# A helical minibinder against a DUF3261 protein

The starting design was a 69-residue helical minibinder that lay across the β-strands of its target, a DUF3261 domain-containing protein from Nannocystis.

Target sequence: MNSRAWSIGHVVAAMLLGACAKGQEAETAPPRELRDADYPGALATTLTGPDFMARQRLRGTARGREIGGEVVLQKQGDALTLVGLTPFATKAFVARQQGAEVKVQVFAPEGKLPFPPRFMLLDVNRVQFLGLPGAPLADGTHRGEVGEETVTEVWQGGALLERRFERKDGAPAGAIVVTYEGGMKDGALPPRLKLVNGWFGYEIAVETLQWQPL

Starting binder: MEESDGNIIQVMLEVQLEKLGPKAVKKLKDSDARKEVKKAVKKDPGLRKMLKNFGFSDKQIDDFLKSPD

The predicted pose of the binder on its target:
């Protein structure tokens, strides 16, 4: 009996079983359309810090499924523009935030986006614009409130190391935690950061590939 | 020039032009966006400077400008 072919078949089957877990999620009925109320959070109406344009790479997992891609993010005054890119660097979507208003254009085929673009803007706001007032804060742990959420920040040497969000009413339960590699100083994104969303069970590592002040 | 480099240049230019207001947004939607951004780069040296500051060479930008619409 060819035990090496059988063993090779098991390795491929094991990898396909991992892919089947992801394919199983992709092969189920399409997810229902997610609504704004499905992901609570604030949108900052005043965007502090320098104006910039950045190209970023996202890598992560959601419920055992690998997710990723590249985006272009622009902050200009109090406006945000987030462009999701296809693998060919064409537009998959454009999400624009001005004050509390969000406008979304989708260019990708229907049903191909893993998350609504509005939810990605909420994450951008948490990462960069929904912090405790009076930054930079003294070394140590600081706790306050931003909108309907308790925000806990860890500061060291004038740099933000970690920002945690928890719902005041406990719904959803758990925390969203952002860690800033090397710390975030003066509102300038570090080269790498990670967001772990304990409400919906996903995590995203963000690498800034190119950055330019405007 | 790599095709993805040209696409990134185009996306960055579109984002910059949209900040000019709803008239620019409508023009990009109603027209050939690649043709419109190329016109803008030729008219406004600040857009070339922005692309160079972002790390694109003059050759890469010129190749984008020469590329088919």
């Amino acid at each position: 009996m060819n035990s090496r072919a059988w063993s090779i078949g098991h390795v491929v089957a094991a990898m396909l079983l991992g892919a089947c877990a992801k394919g199983q999620e992709a092969e189920t009925a399409p997810p229902r359309e997610l609504r704004d109320a499905d992901y609570p959070g604030a949108l900052a109406t005043t965007l502090t810090g320098p104006d910039f344009m950045a190209r970023q790479r996202l890598r992560g997992t959601a419920r055992g499924r690998e997710i990723g891609g590249e985006v272009v993010l622009q902050k200009q005054g109090d406006a945000l523009t987030l462009v999701g890119l296809t693998p060919f660097a064409t537009k998959a979507f454009v999400a624009r935030q001005q004050g509390a208003e969000v406008k979304v254009q989708v260019f990708a085929p229907e049903g191909k986006l893993p998350f609504p673009p509005r939810f990605m803007l909420l994450d951008v706001n948490r990462v960069q614009f929904l912090g405790l007032p009076g930054a930079p804060l003294a070394d140590g742990t600081h706790r306050g409130e931003v909108g309907e959420e308790t925000v806990t920040e860890v500061w060291q040497g004038g740099a933000l190391l970690e920002r945690r969000f928890e719902r005041k009413d406990g719904a959803p339960a758990g925390a969203i935690v952002v860690t800033y590699e090397g710390g975030m100083k003066d509102g300038a994104l570090p080269p790498r950061l990670k967001l772990v969303n304990g409400w919906f069970g996903y995590e995203i590592a963000v690498e800034t590939l190119q950055w330019q002040p405007l | 020039m790599e095709e993805s480099d040209g696409n990134i240049i185009q996306v960055m230019l579109e984002v910059q032009l949209e900040k000019l207001g709803p008239k620019a947004v409508k023009k990009l939607k109603d027209s050939d966006a690649r043709k419109e951004v190329k016109k803008a780069v030729k008219k406004d040296p600040g857009l070339r400077k922005m692309l160079k500051n972002f790390g694109f060479s003059d050759k890469q930008i010129d190749d984008f400008l020469k590329s088919p619409d």

All structures and outcomes here were computed predictions, untested by experiment.

Helix 1 of the binder supplied most of the interface. Its Ile8, Val11, Met12 and Val15 rested on a largely nonpolar target surface that included Met53, Val72, Val83 and Leu85. Alongside, binder Glu14 and Glu18 paired with target Lys91 and Arg96, and binder Asn7 reached the loop around target Phe88. From helix 4, Phe54 lay against the target strands bearing Arg55 and Trp211.

## Round 1. Position 50

The first mutation put phenylalanine in place of Met50, a helix 4 residue that only grazed target Gln212. Predicted affinity improved greatly, and the variant became the baseline.

The ring settled against target Met53 and Leu214. Elsewhere, binder Asn7 gained contact with target Thr90 and binder Met12 with target Arg55, while binder Ile8 left target Ala89. A broad, rigid ring probably covered nonpolar surface that the flexible methionine had left open.

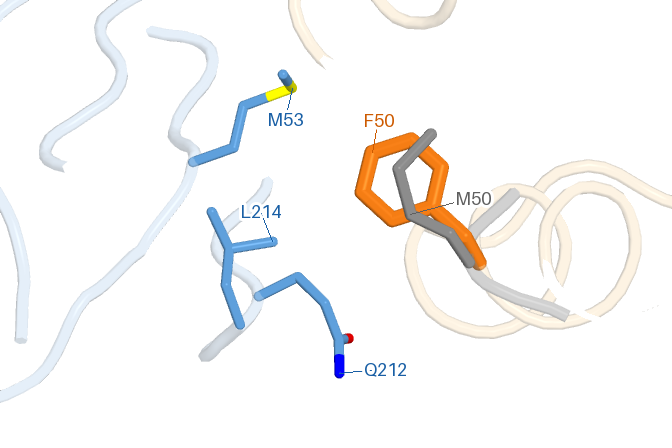
Phenylalanine (orange) in place of binder Met50 (gray), with target Met53, Gln212 and Leu214 in blue. Dashes in these pictures mark polar contacts in a single prediction; the description keeps to bonds found in a majority of the models.

## Round 2. Position 11

Proline took the place of Val11, which lay in helix 1 against target Val83 and Leu85. Modelled binding was sharply reduced, and the baseline stood.

The variant could not be placed reliably on the target. Proline lacks the amide hydrogen needed within a helix, so it may have distorted the main binding element.

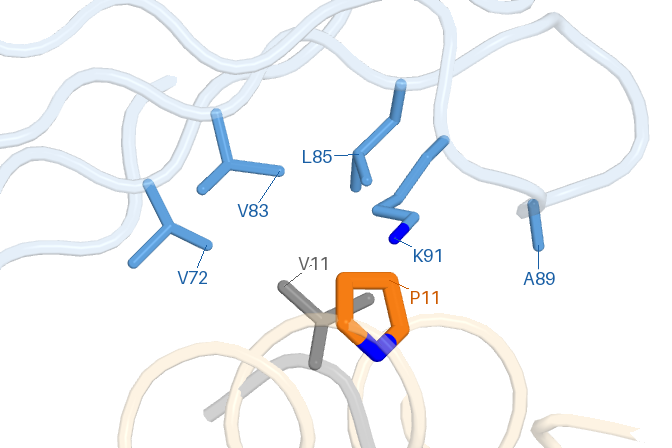
Proline in place of binder Val11, near target Val72, Val83 and Leu85.

## Round 3. Position 18

Lysine replaced Glu18, the helix 1 residue that formed a salt bridge with target Arg96. Binding was expected to fall steeply, and the mutation was dropped.

No dependable bound arrangement emerged. Exchanging an attraction for a repulsion was a plausible cause, at least for lysine in this baseline.

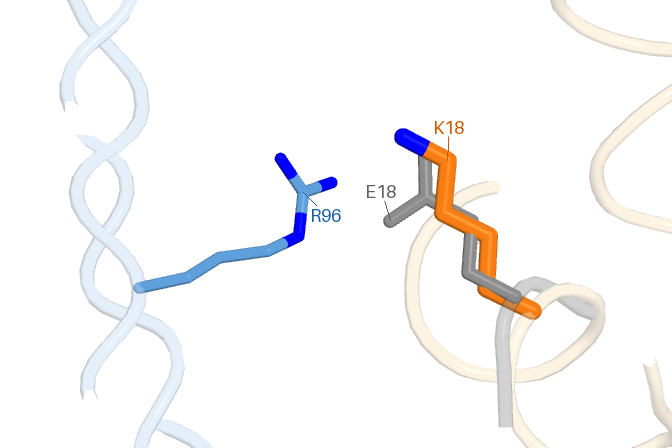
Lysine in place of binder Glu18, beside target Arg96.

## Round 4. Positions 14 and 29

This round put leucine in place of Glu14, the partner of target Lys91, and arginine in place of Lys29, which brushed target Gln105 from helix 2. Relative to the baseline, predicted binding deteriorated severely, and neither mutation was kept.

The binder's placement became uncertain. Loss of the salt bridge seemed a likelier cause than the conservative change at the periphery, although the two were not separated.

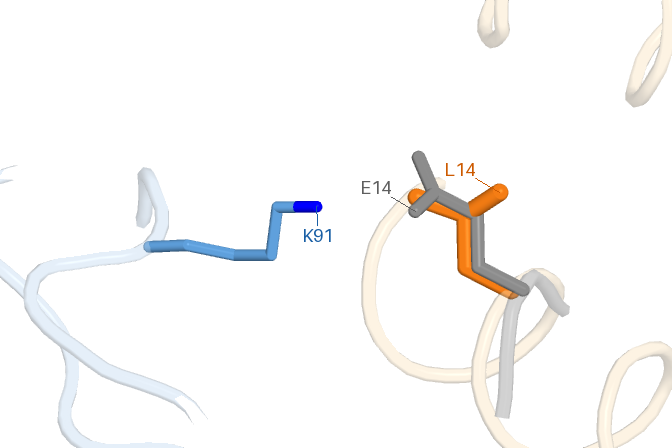
Leucine in place of binder Glu14, beside target Lys91.

## Round 5. Positions 14 and 18

Aspartate in place of Glu14 and lysine in place of Glu18 altered the binder's partners for target Lys91 and Arg96. Predicted affinity went far down, and both glutamates stayed.

The modelled complex was too uncertain to interpret. Aspartate keeps the charge with a shorter reach, but its effect could not be judged, since the lysine alone had already been very costly.

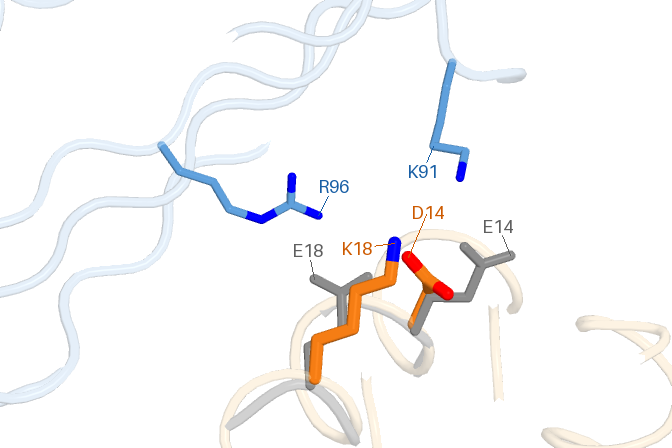
Aspartate and lysine in place of binder Glu14 and Glu18, superimposed on the baseline pose near target Lys91 and Arg96.

## Round 6. Position 7

Threonine replaced Asn7 of helix 1, which hydrogen-bonded to the backbone of target Phe88 and touched Ala89 and Thr90 in the same loop. Computed affinity was badly compromised, so asparagine was retained.

There was no trustworthy pose to inspect. Threonine, shorter and branched at the β-carbon, probably could not reach the loop backbone as the amide had.

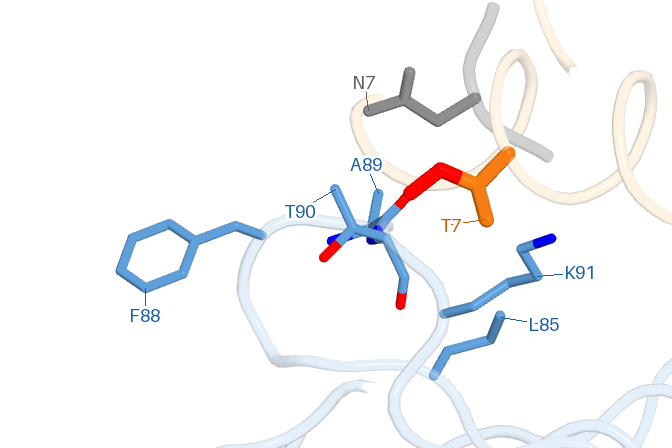
Threonine in place of binder Asn7, near target Phe88, Ala89 and Thr90.

## Round 7. Position 12

Valine took the place of Met12, which extended from helix 1 to target Met53 and Arg55. Modelled binding improved, and this variant became the baseline.

Valine kept only the Met53 contact, but binder Ile8, Phe54 and Phe56 gained contacts with target Ala89, Arg55 and Gln210, respectively. The smaller side chain may have let its neighbours sit closer to the target.

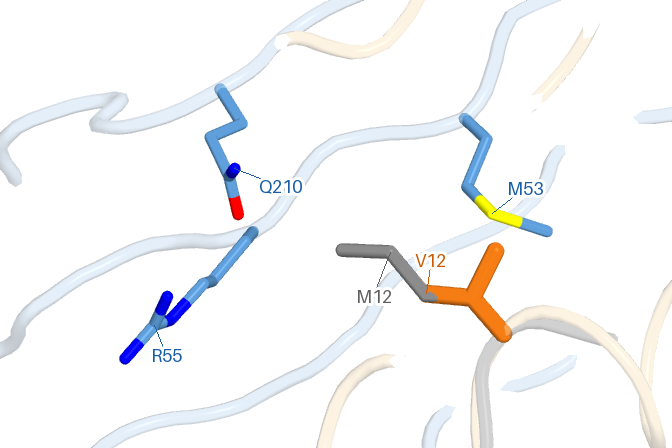
Valine in place of binder Met12, with target Met53, Arg55 and Gln210.

## Round 8. Position 56

Glycine replaced Phe56, a binder loop residue resting on target Gln210. Binding was expected to fall markedly, and the baseline was unchanged.

The variant had no well-defined position on the target. Glycine removed the ring and probably loosened the loop, and either effect could have unsettled this end of the interface.

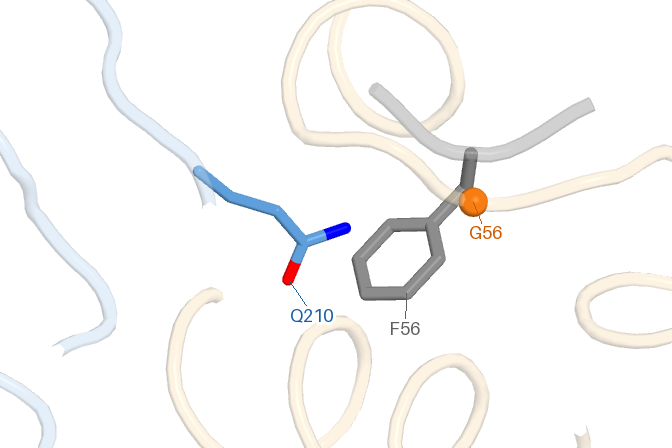
Glycine in place of binder Phe56, superimposed on the baseline pose beside target Gln210.

## Round 9. Positions 18 and 19

Arginine was put in place of both Glu18, which paired with target Arg96, and Lys19, which hydrogen-bonded to target Gln76. Predicted binding persisted about unchanged, and the pair was not carried forward.

Binder Arg18 sat near the like charges of target Lys91 and Arg96. Binder Arg19 kept the hydrogen bond and lay along target Gln74 and Gln76, perhaps offsetting the lost salt bridge. A positive charge at position 18 was thus tolerable in some settings, though the contacts did not fully explain the contrast with round 3.

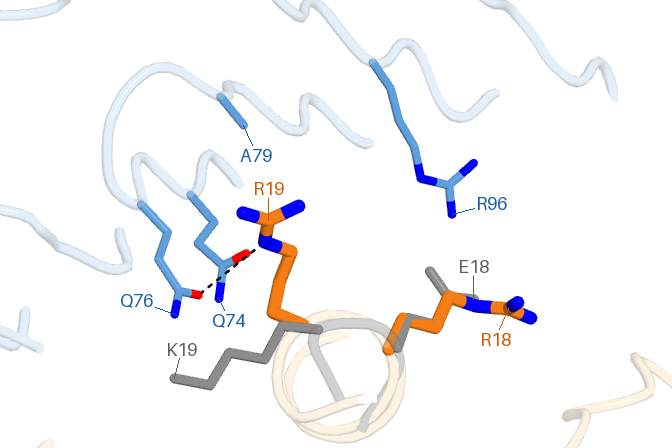
Arginines in place of binder Glu18 and Lys19, with target Gln74, Gln76 and Arg96.

## Round 10. Position 54

Alanine replaced Phe54 of helix 4, whose ring spanned target Met53 to Arg55 on one strand and Gln210 to Gln212 on another. Predicted affinity went down sharply, and phenylalanine was kept.

No reliable complex was obtained. A methyl group could hardly cover the same surface, and the ring had probably anchored helix 4.

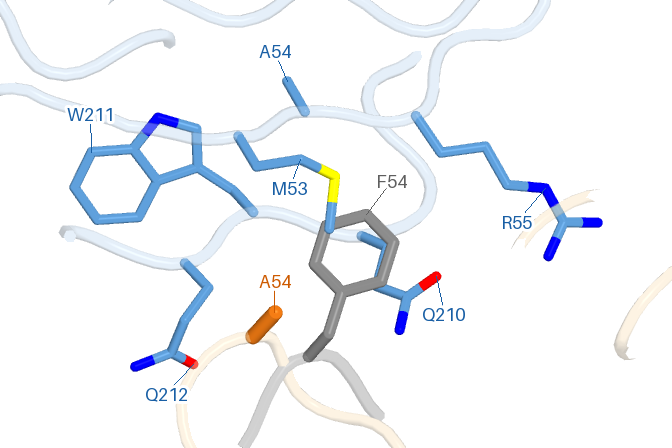
Alanine in place of binder Phe54, with target Met53 to Arg55 and Gln210 to Gln212.

## Round 11. Positions 4 and 15

Helix 1 received tyrosine in place of Ser4, which skimmed target Phe88 and Ala89, and leucine in place of Val15, which touched target Met53, Gln74 and Thr81. Computed affinity improved, and both mutations entered the baseline.

The tyrosine hydrogen-bonded to target Glu70 and lay against target Pro87, Phe88 and Ala89, while the leucine met target Met53 and Val83. Binder Gln16 gained a hydrogen bond to target Gln74, and binder Val11 lost touch with target Leu85. Better loop coverage, fuller nonpolar packing or both could have accounted for the gain.

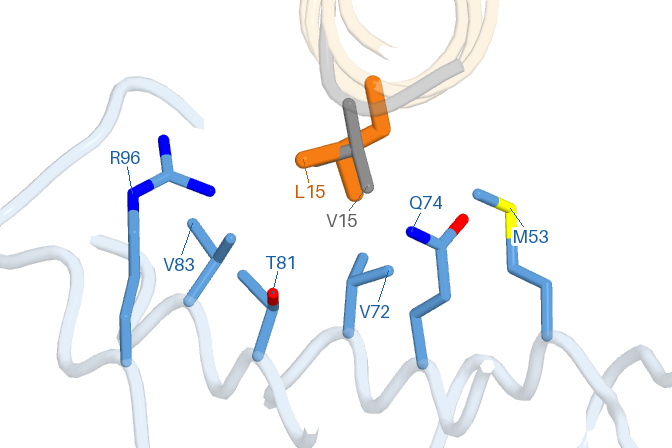
Leucine in place of binder Val15, with target Met53, Gln74, Thr81 and Val83.

## Round 12. Position 14

Glutamine replaced binder Glu14, the salt-bridge partner of target Lys91. Modelled binding was reduced, and the baseline held.

Glutamine scarcely reached the lysine, and binder Gln16 lost its hydrogen bond to target Gln74. New contacts from binder Val12, Leu15 and Phe54 to target Val72, Gln74 and Gln212, respectively, did not compensate. Because glutamine is nearly the same shape as glutamate, the comparison suggested that the charge itself mattered.

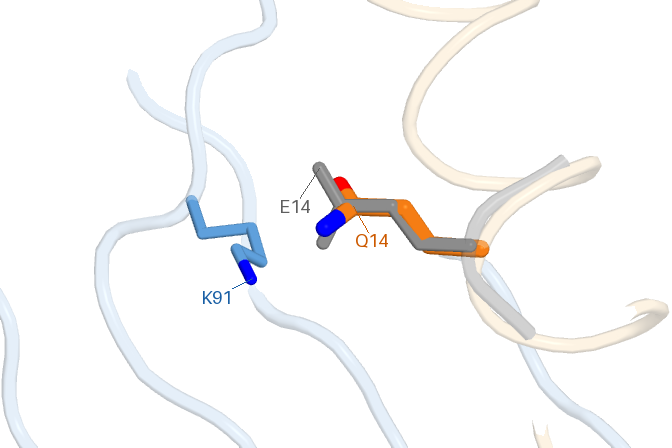
Glutamine in place of binder Glu14, beside target Lys91.

## Round 13. Positions 18 and 50

Arginine took the place of both Glu18, the partner of target Arg96, and Phe50, which lay on target Met53, Gln212 and Leu214. Predicted binding deteriorated greatly, and the variant was set aside.

Its binding mode was unresolved. A charged group probably suited the ring's nonpolar site poorly, but the charge reversal at position 18, here without arginine at 19, may also have contributed.

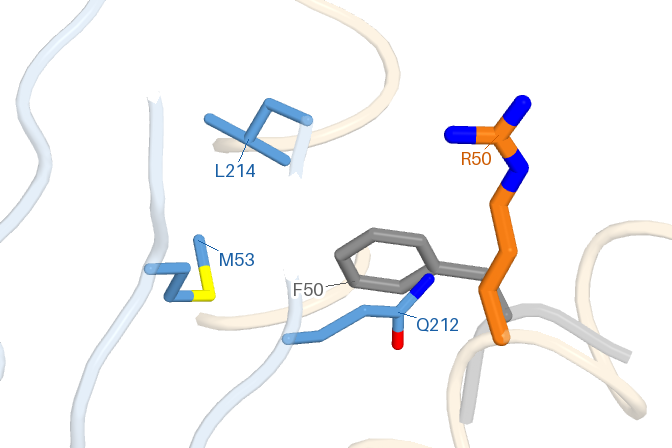
Arginine in place of binder Phe50, superimposed on the baseline pose with target Met53, Gln212 and Leu214.

## Round 14. Positions 12 and 50

Methionine returned in place of both Val12, which touched target Met53, and Phe50, which touched target Met53, Gln212 and Leu214. Predicted affinity went down steeply, and the baseline remained.

Binder Met12 still met target Met53, but binder Met50 only brushed target Gln212, and binder Phe56 left target Gln210. Binder Leu15 and Gln16 gained contacts, and Phe54 a backbone hydrogen bond, without making up the difference. The result agreed with rounds 1 and 7, which pointed to the ring as the larger loss.

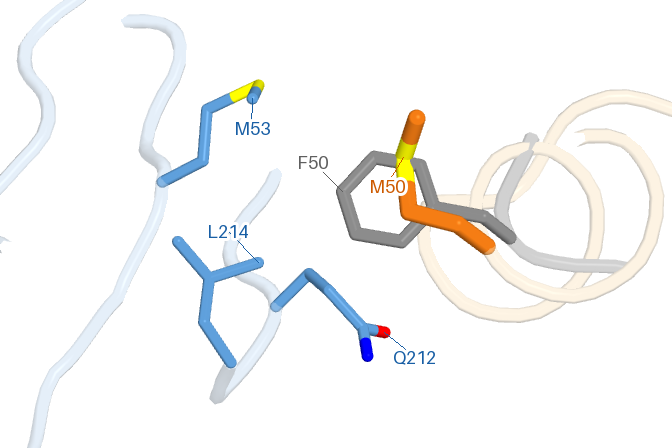
Methionine in place of binder Phe50, with target Met53, Gln212 and Leu214.

## Round 15. Position 14

Tryptophan replaced binder Glu14, which paired with target Lys91. Binding was expected to fall a long way, and glutamate was retained.

The indole lay against target Lys91 and Val94, while binder Gln16 traded its hydrogen bond to target Gln74 for contact with target Met53. Nonpolar packing apparently could not replace the ion pair, and the added bulk may explain why tryptophan fared worse than glutamine.

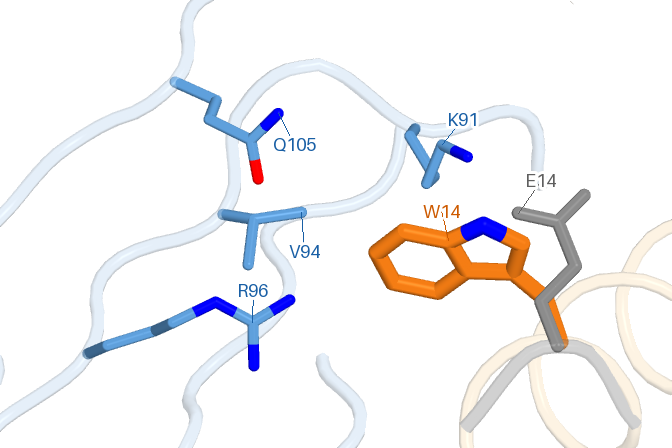
Tryptophan in place of binder Glu14, with target Lys91, Val94, Arg96 and Gln105.

## What the predictions favoured

The best design was that of round 11, with predicted binding far better than at the start. It carried tyrosine in place of Ser4, valine in place of Met12, leucine in place of Val15 and phenylalanine in place of Met50, and its interface was modelled with confidence.

Final binder: MEEYDGNIIQVVLELQLEKLGPKAVKKLKDSDARKEVKKAVKKDPGLRKFLKNFGFSDKQIDDFLKSPD

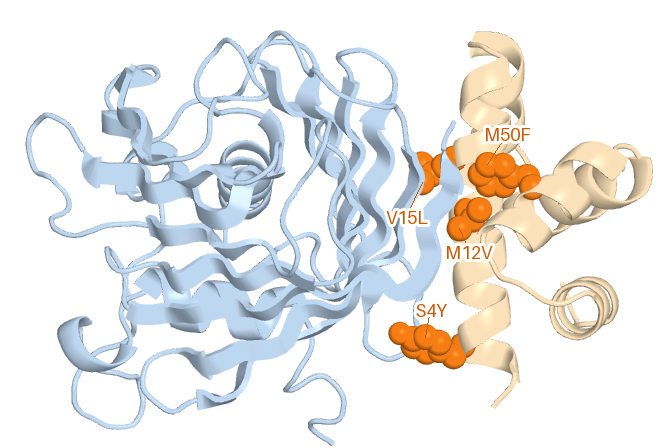
The whole final complex, with the target pale blue, the binder pale orange and side chains that differ from the start as orange spheres.

The predictions favoured a nonpolar core around target Met53, with aromatic rings at binder positions 50, 54 and 56 and compact valines at 11 and 12. Leucine at 15 and tyrosine at 4 were favoured as a pair. At the rim, the preferred binder residues were asparagine at 7 for the target's loop backbone, glutamate at 14 for target Lys91 and, less strictly, glutamate at 18 for target Arg96.

The same predictions argued against proline within helix 1, threonine at 7, removal of any of those phenylalanine rings, and neutral or bulky replacements at 14. A positive charge at 18 was also a risk, tolerated only in the variant that had arginine at both 18 and 19.